# A minibinder for ADP-ribosylation/crystallin J1

The binder covers a surface of ADP-ribosylation/crystallin J1, from Eubacteriales, that is made of one helix, a strand and several neighbouring loops. Aromatic side chains are mixed there with charged and polar ones. The design is a 91-residue minibinder that meets this surface with its second and third helices. All structures and binding outcomes here come from computational prediction, not from experiment.

Target sequence, possibly a single domain of the protein: MILYRPVGTKELELIKQSEYTKYPARLPEQPIFYPVLNEKYATEIAVWNAKYNDDHKGYVTKFEIDDEYFQHFDIHTVGASYQQEIWVLAQAMEKMHQHMIGKIQVICEIYVNNSVSIF

Starting binder: MSLKEKRRKVKKAFEELEEEFQKLVEEVKKRVKGNEEKERALEFQKDLLEGRIKRIIKAAEFGKISVETAKKIVKGLIKSLEKFAEDILKQ

Co-folded model of the target and the binder:
């Protein structure tokens, strides 16, 4: 099963430090990792975050988990029909990484230019 | 206690957090009023986070996760809105 995760520059640097084998551990106040099932949805999140974040950069990442492991997750539709995600608890992330097929891939790099507002 | 009554009590436990989320949304809406792009950004983030909150509360109502775990998750989603709001308001 192919899943997507929008990330900022700081999260991407931690992914790179892991040689693209791991997403970073969750902060205590952020107990769920929210991978999404649709690249369009991941891209929308990355674009809006890049528009207003500090460096105006965003990245769409892609990873695969085996279909048997994926079957244990409920699919949550949080809006329109394509806005689908699974919920990976912080304590389950190590197990998720063990079920990954291959490495994390960066499939889109986003830079949002905000210089137009001068006029 | 009936299943319906238990679910009602669980749902009531989240009312304060849901109010906190909506108050934050309304506060930010006032501050970005007239900036169409920031209004769309807030609406996108609100819809995403609200969708997650509603489904988390439903999972707690049906006993799929504990109320304590669900409150931690909803508080984290409110913090996500706070961070996004900080980003759009400073620009």
């Amino acid at each position: 099963m192919i899943l997507y995760r929008p990330v900022g520059t700081k999260e991407l640097e931690l992914i790179k430090q892991s040689e693209y084998t791991k997403y970073p551990a969750r902060l205590p106040e952020q107990p769920i990792f929210y991978p999404v099932l649709n690249e369009k949805y991941a891209t929308e999140i990355a674009v809006w975050n890049a528009k207003y974040n500090d460096d105006h950069k965003g990245y769409v990442t892609k990873f695969e988990i085996d279909d048997e492991y994926f079957q244990h997750f409920d699919i949550h539709t949080v809006g329109a029909s394509y806005q689908q995600e699974i919920w990976v608890l912080a304590q389950a992330m190590e197990k998720m990484h063990q079920h990954m097929i291959g490495k994390i891939q960066v499939i889109c790099e986003i830079y949002v230019n905000n210089s137009v507002s001068i006029f | 206690m009936s299943l319906k009554e238990k679910r009602r009590k669980v749902k009531k436990a989240f009312e304060e957090l849901e109010e906190e989320f909506q108050k934050l949304v309304e506060e930010v809406k006032k501050r970005v009023k007239g900036n169409e792009e920031k209004e769309r950004a807030l609406e996108f983030q609100k819809d995403l986070l609200e969708g997650r909150i509603k489904r988390i509360i439903k999972a707690a109502e049906f006993g799929k996760i504990s109320v304590e775990t669900a409150k931690k998750i909803v508080k984290g989603l409110i913090k996500s809105l706070e961070k996004f709001a900080e980003d759009i308001l400073k620009q």

Each round mutates the template, meaning the best design so far, and is compared with it. Residues belong to the binder unless marked as the target's.

Round 1. Glu37→Ile + Phe44→Tyr + Asp47→Thr + Asp87→Glu. Glu37 forms a salt bridge with target Lys51, and Phe44 rests on target Glu44, Ile45 and Trp48. Asp47 grazes target Val78, while Asp87 lies against target Tyr52, near target Asp54. Set against the template, the variant is a far weaker predicted binder. It has no reliable pose. Losing the salt bridge or pushing a hydroxyl into a nonpolar contact could each contribute.

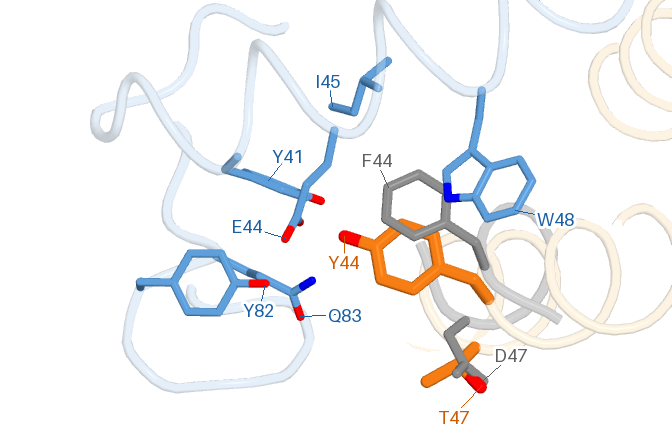
Phe44→Tyr and Asp47→Thr laid onto the template's pose near target Tyr41, Glu44, Ile45 and Trp48, with old side chains gray, new ones orange and target residues blue. Throughout, dashed lines are the polar contacts of just the one model drawn; the text goes by what most predictions agree on, which may be fewer bonds.

Round 2. Arg55→Glu + Lys90→Arg. Arg55 hydrogen-bonds to target His76 and packs against it and target Trp87, while Lys90 pairs with target Asp54. In silico, affinity declines relative to the template. The placement becomes uncertain. The charge reversal is the more drastic change, but its effect is not isolated.

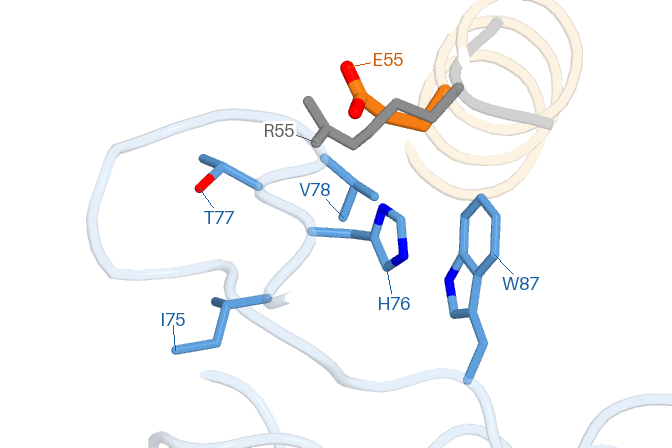
Arg55→Glu beside target His76, Thr77, Val78 and Trp87.

Round 3. Phe44→Gly + Arg55→Glu + Lys72→Leu + Ile88→Tyr. Phe44 sits on the target helix and Arg55 by target His76, while Lys72 touches target Pro31 and Ile88 target Tyr52. For predicted binding, the combination is strongly detrimental. No dependable complex emerges. Glycine removes the whole ring that covers target Ile45 and Trp48, a plausible part of the loss.

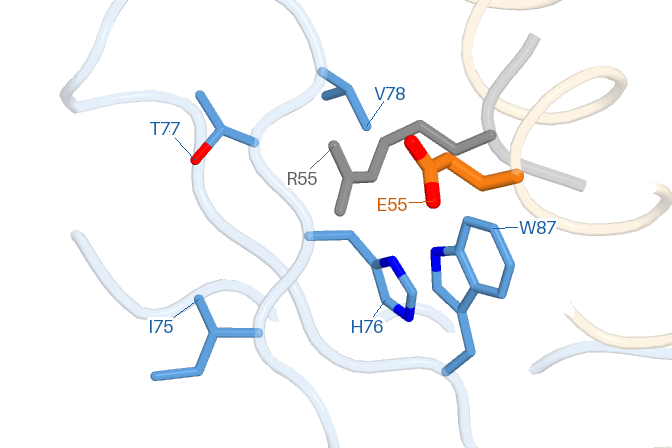
Arg55→Glu with target Ile75, His76, Val78 and Trp87.

Round 4. Ala41→Val + Phe44→Tyr. Both original residues touch target Trp48, and Ala41 also meets target Tyr52. With this pair, predicted binding weakens sharply. The binder finds no settled position. Both mutations add bulk beside the same tryptophan, where space may be short.

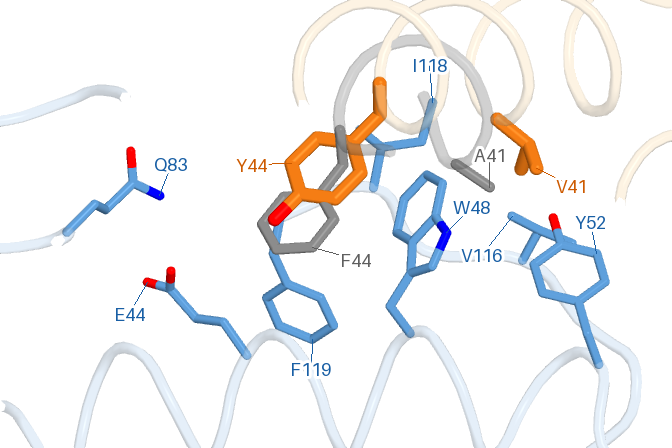
Phe44→Tyr and Ala41→Val near target Glu44, Trp48 and Tyr52.

Round 5. Arg40→Met + Arg55→His + Lys72→Ile + Asp87→Phe. The old side chains lie on target Trp48, His76 and Trp87, Pro31, and Tyr52, respectively. The variant is expected to bind far more weakly than the template. Its pose is too uncertain to show which of these charge removals matters.

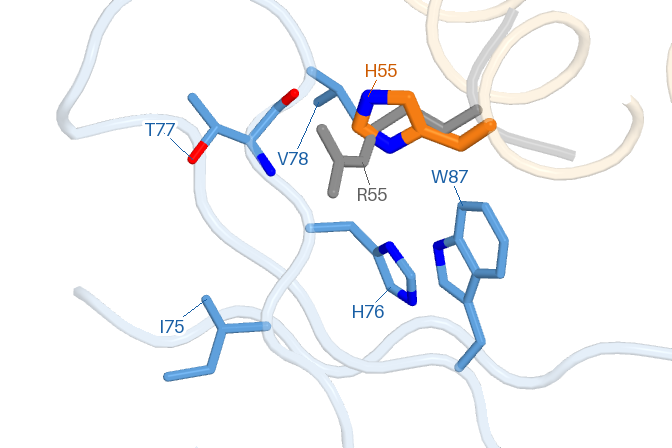
Arg55→His next to target His76, Thr77 and Trp87.

Round 6. Ala41→Gly. The alanine methyl in helix 2 sits against target Trp48 and Tyr52. Computed affinity improves over the template, and Gly41 is carried forward. Glycine only brushes target Trp48, but Glu37 now reaches that ring and Phe84 reaches target Tyr52. Removing the methyl probably lets the neighbouring side chains settle around the two aromatics.

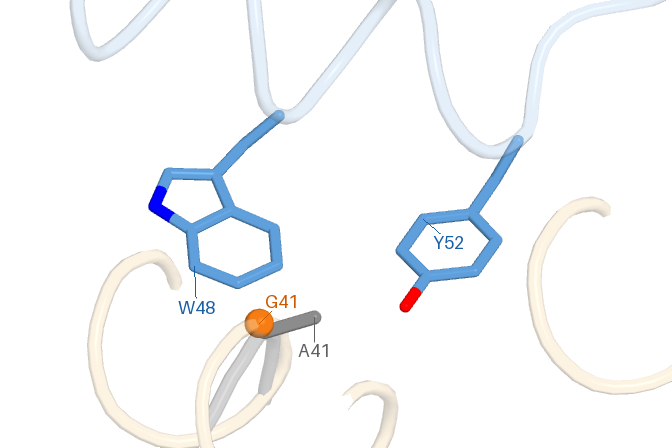
Ala41→Gly beside target Trp48 and Tyr52.

Round 7. Phe44→Ile + Lys79→Leu. Phe44 covers target Glu44, Ile45 and Trp48, whereas Lys79 only skims target Glu29 and Gln30. The pair is predicted to be highly detrimental to binding. No trustworthy pose remains. Isoleucine is still nonpolar, so the flat shape of phenylalanine may matter, although Leu79 could share the blame.

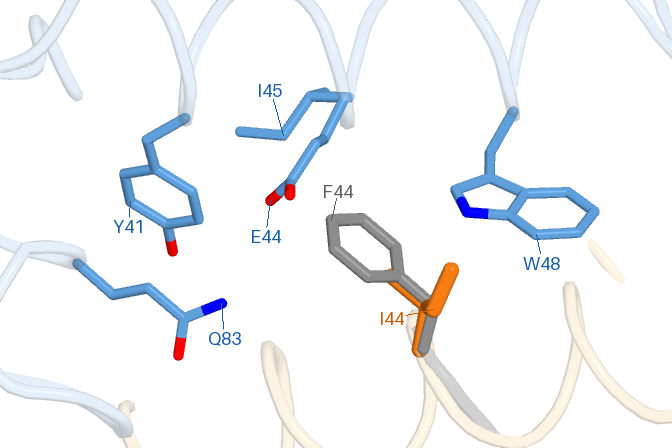
Phe44→Ile laid onto the template's pose by target Glu44, Ile45 and Trp48.

Round 8. Phe44→Arg + Arg55→Phe + Ile73→Leu. Phe44 lies on the target helix, and Ile73 on target Ile32. Arg55 contacts target His76 and Trp87 and hydrogen-bonds to the backbone of target Thr77. With these mutations, modelled binding weakens greatly. The docking is unresolved. A charge in the nonpolar site at 44 and the loss of hydrogen bonding at 55 are both possible causes.

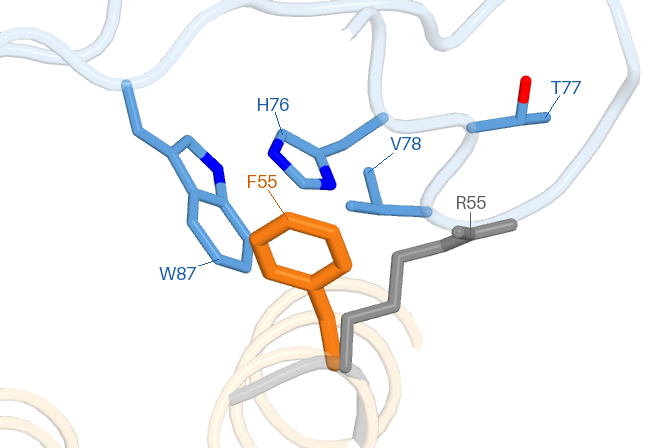
Arg55→Phe laid onto the template's pose near target His76, Thr77, Val78 and Trp87.

Round 9. Phe14→Met + Arg40→Glu. Phe14, in helix 1, has no lasting contact with the target, and Arg40 leans on target Trp48. The variant is a stronger predicted binder and becomes the template. Glu40 keeps the tryptophan contact, Met14 stays off the interface, and Lys72 regains target Pro31. An acid may suit the vicinity of target Lys51, but no new salt bridge appears, and neither mutation is tested alone.

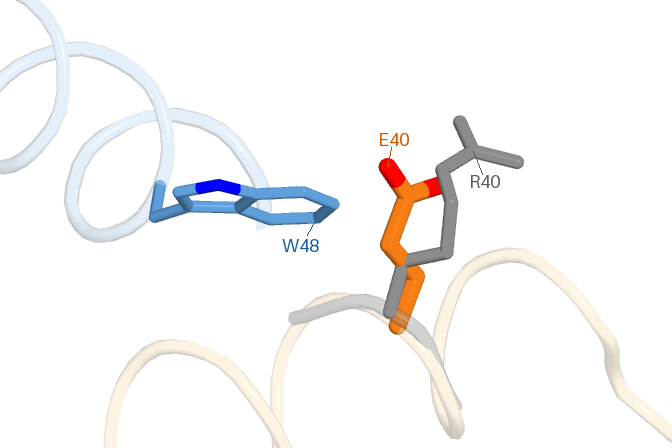
Arg40→Glu against target Trp48.

Round 10. Arg55→Ser. The arginine hydrogen-bonds to target His76 and lies along both that residue and target Trp87. In silico, affinity falls below the template's. Serine still touches target Trp87 but loses the histidine. The position appears to need a polar side chain long enough to reach target His76.

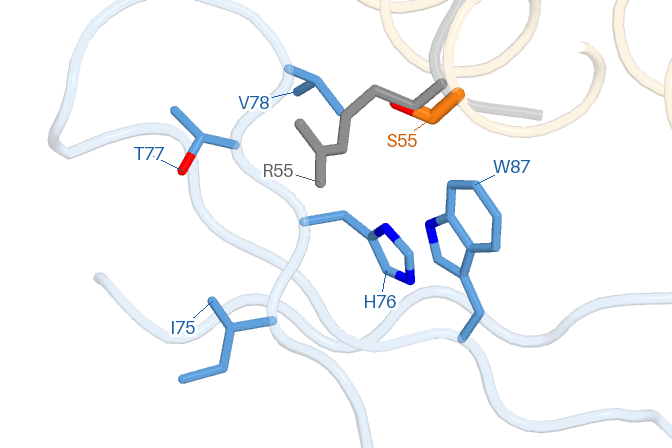
Arg55→Ser near target His76, Val78 and Trp87.

Round 11. Lys38→Ile + Glu40→Leu + Gly51→Val + Lys64→Thr. Lys38 rests on target Tyr52 and Glu40 on target Trp48. Gly51 just reaches target Val78, and Lys64, in a loop, just reaches target Asp74. For predicted binding, this set is very detrimental. The complex cannot be placed reliably. Valine may crowd target Val78, though the lost charges are also suspects.

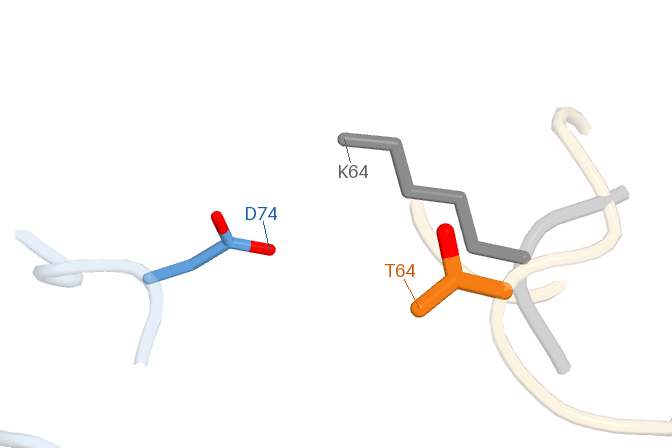
Lys64→Thr laid onto the template's pose beside target Asp74.

Round 12. Arg55→Glu + Lys79→Tyr + Asp87→Asn + Ile88→Lys. Arg55 bonds to target His76, Lys79 touches target Glu29, and Asp87 and Ile88 both meet target Tyr52. With these changes, predicted binding drops steeply. Glu55 lies on target Thr77, Val78 and Trp87 without the histidine bond. Tyr79 and Lys88 keep their partners, but Asn87 loses contact. Gly41 and Leu89 now engage target Tyr52, while Glu37 leaves target Trp48 and Lys51. This suggests a costly shift around the tyrosine, perhaps driven by the charge at 88.

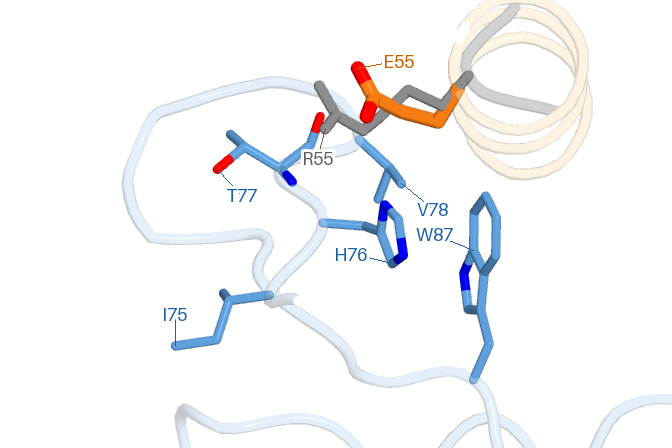
Arg55→Glu among target His76, Thr77, Val78 and Trp87.

Round 13. Glu37→Ile + Glu40→Lys + Arg52→Tyr + Arg55→Lys. Glu37 pairs with target Lys51, hydrogen-bonds to the backbone of target Tyr52 and, like Glu40, touches target Trp48. Arg52 lies on target Tyr34 and pairs with target Glu85, and Arg55 bonds to target His76. The variant is a much weaker predicted binder than the template. It has no credible pose, plausibly because neither Ile37 nor binder Tyr52 can form the old salt bridges.

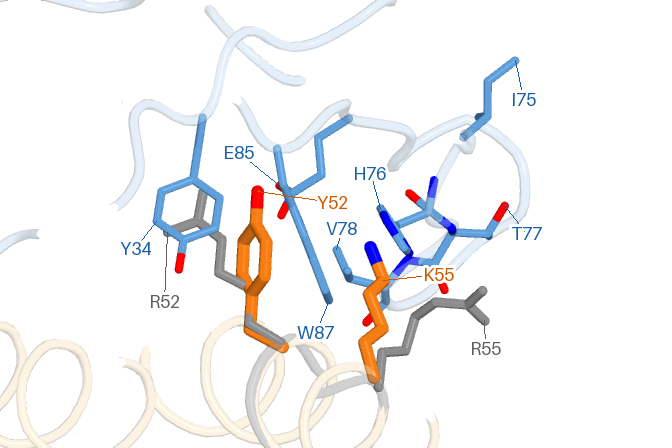
Arg55→Lys and Arg52→Tyr laid onto the template's pose near target Tyr34, His76, Glu85 and Trp87.

Round 14. Leu42→Phe + Thr69→Leu + Asp87→Asn. Leu42 and Thr69 make no persistent target contact, while Asp87 touches target Tyr52 close to the like charge of target Asp54. Computed affinity rises above the template's, and all three mutations are kept. Asn87 holds the tyrosine, Leu69 grazes target Leu89, and Phe42 stays clear of the target. Ile73 gains target Pro31 and Phe84 gains target Trp48, which Glu37 releases. Relief of charge repulsion may help, but Asn87 is also present in round 12 and cannot be credited alone.

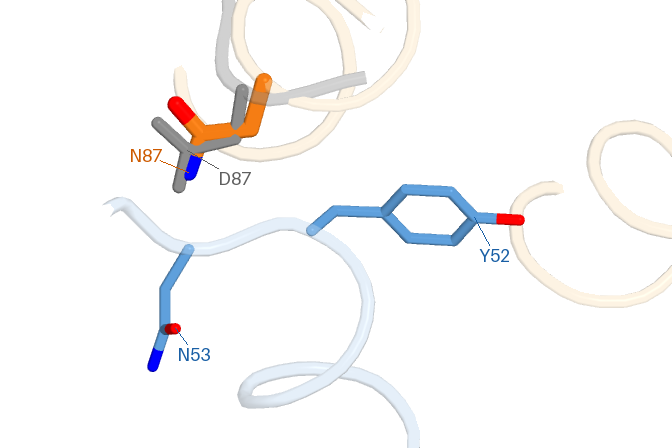
Asp87→Asn beside target Tyr52 and Asn53.

Round 15. Ile56→Ala + Ile73→Val + Lys83→Gln. Ile56 sits on target Trp87 and Ile73 on target Pro31 and Ile32, while Lys83 has no regular partner. For predicted binding, the set is neutral, so the template stays. The smaller side chains keep their contacts, and Gln83 makes none. Arg52 gains target Trp87 as Arg55 leaves target Val78, so these changes may offset each other.

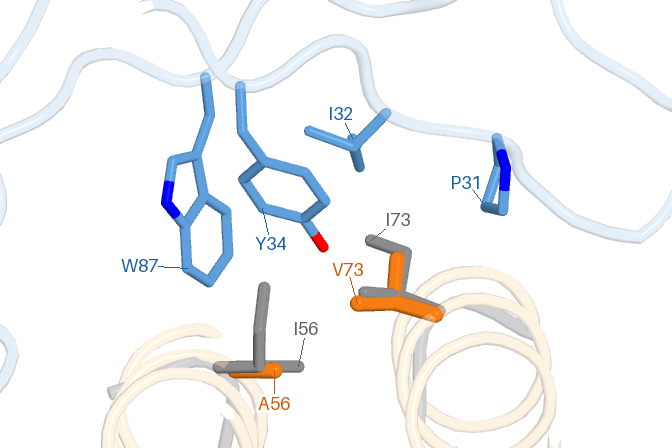
Ile73→Val and Ile56→Ala with target Pro31, Ile32, Tyr34 and Trp87.

Round 16. Glu40→Trp + Gly51→Lys + Lys64→Gln + Asn87→Val. Glu40 touches target Trp48, Gly51 skims target Val78, Lys64 forms a salt bridge with target Asp74, and Asn87 meets target Tyr52. With this combination, modelled binding weakens severely. Trp40 spreads over target Trp48, Lys51 and Tyr52, and binder Lys51 reaches target Val78 and Gly79. Gly41 and Gln45 also gain contacts on the target helix. However, the salt bridge and the contact at 87 vanish, and Lys38, Phe44 and Ile73 each lose a partner. The added bulk probably displaces the binder.

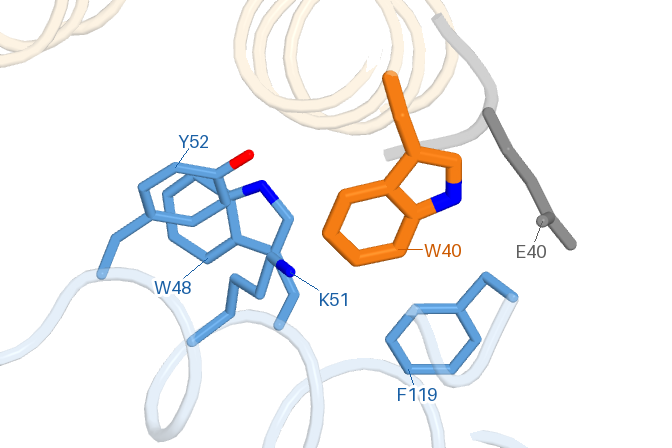
Glu40→Trp against target Trp48, Lys51 and Tyr52.

Round 17. Glu43→Arg + Arg55→Glu + Ile56→Ala + Lys90→Arg. Glu43 and Lys90 have no stable partner in this template. Arg55 bonds to target His76, touches target Val78 and shares target Trp87 with Ile56. The variant is predicted to bind more strongly and replaces the template. Glu55 hydrogen-bonds to target His76 and packs on target Thr77 and Trp87. Arg90 pairs with target Asp54, while Arg43 makes no contact. Ala56 stays on target Trp87, Arg52 extends to that ring and target Val78, and Leu69 settles on target Leu89. Contacts with target Pro31 lapse, as does that of Phe84 with target Trp48. Glu55 and Arg90 fare worse in round 2, so their value seems to depend on context, perhaps on the room Ala56 opens.

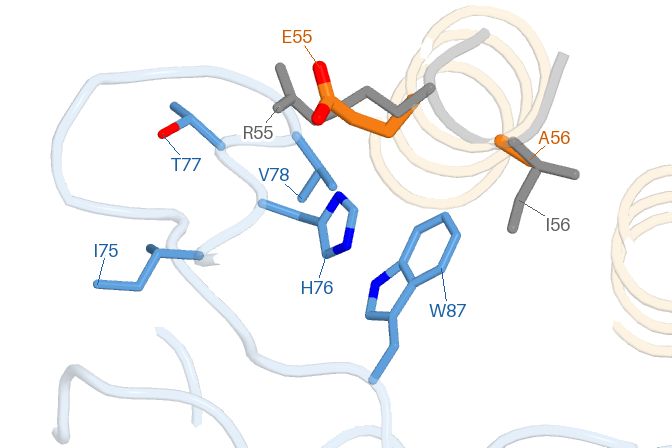
Arg55→Glu and Ile56→Ala near target His76, Thr77, Val78 and Trp87.

Round 18. Glu16→Pro. Glu16 lies in helix 1, away from the interface. In silico, affinity is on par with the template, which is retained. Proline makes no target contact either. It tends to disrupt helices, so this result should not be read as evidence of an equally stable fold.

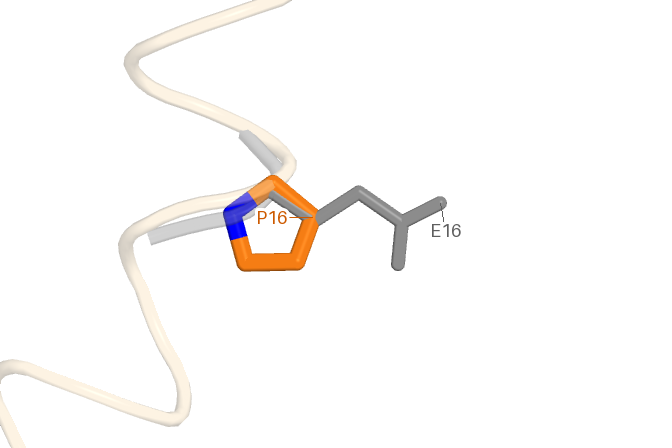
Glu16→Pro, with no target residue close enough to be drawn.

Round 19. Gln45→Lys + Lys64→Glu + Phe84→Trp + Ile88→Val. Gln45 brushes target Asn49, Lys64 pairs with target Asp74, and Phe84 and Ile88 pack against target Tyr52. For predicted binding, these mutations are detrimental. Trp84 and Val88 keep the tyrosine and Asn87 bonds to its backbone, but Lys45 makes no contact. Lys38, Leu48 and Arg52 lose target Tyr52, Ile45 and Trp87, respectively. Glu64 now faces the like charge of target Asp74, a likely contributor.

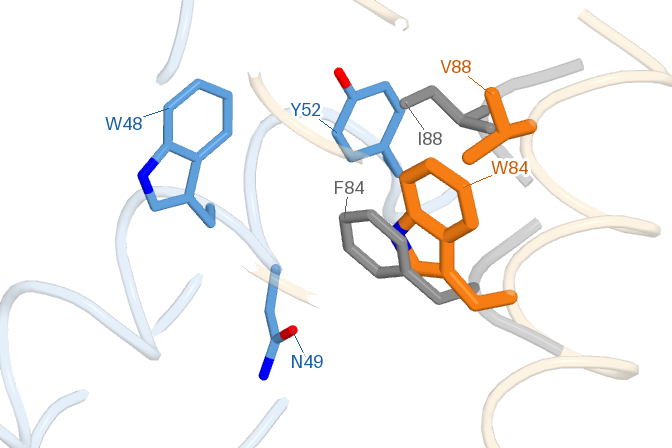
Phe84→Trp and Ile88→Val near target Trp48, Asn49 and Tyr52.

The best design is the round 17 variant, which also carries the mutations from rounds 6, 9 and 14. It has a confidently modelled interface and is predicted to bind far better than the starting design.

Final binder: MSLKEKRRKVKKAMEELEEEFQKLVEEVKKRVKGNEEKEEGFRFQKDLLEGRIKEAIKAAEFGKISVELAKKIVKGLIKSLEKFAENILRQ

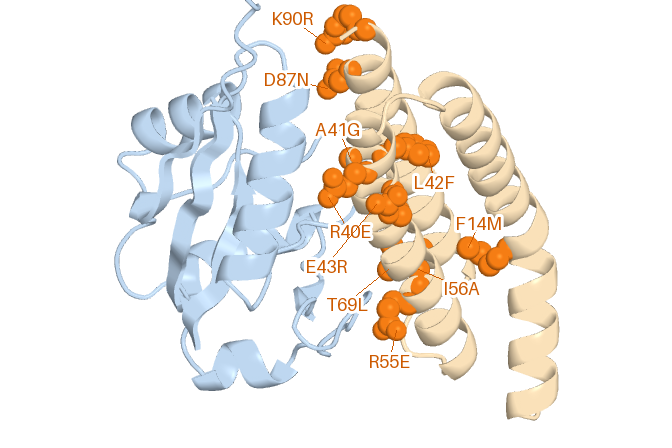
The final complex, with the target pale blue, the binder pale orange and side chains that differ from the start as orange spheres.

The predictions favor nonpolar packing on the target helix, with Phe44 on target Ile45 and Trp48 and Leu48 on target Tyr41 and Ile45. Every variant replacing Phe44 fares much worse, although always with other mutations present. Glycine is preferred to alanine at 41, leaving room for target Trp48 and Tyr52. Lys38, Phe84, Ile88, Gln91 and an uncharged Asn87 gather around that tyrosine.

Around target Trp87, the models favor Arg52, a nonpolar residue at 56 that can be as small as alanine, and a side chain at 55 that reaches and hydrogen-bonds to target His76. Arginine or glutamate can do this, depending on the rest of the design. Leu69, Ile73 and Leu77 cover target Leu89, Ile32 and Tyr34, while Gly76 and Ser80 hydrogen-bond to target Gln30.

The favored charges are complementary, with Glu37 facing target Lys51, and Arg52, Lys64 and Arg90 facing target Glu85, Asp74 and Asp54. Mostly on the evidence of combined mutations, the predictions argue against breaking these pairs, placing acids beside the target's aspartates, shortening 55 to serine, or adding bulk at 41 and 51.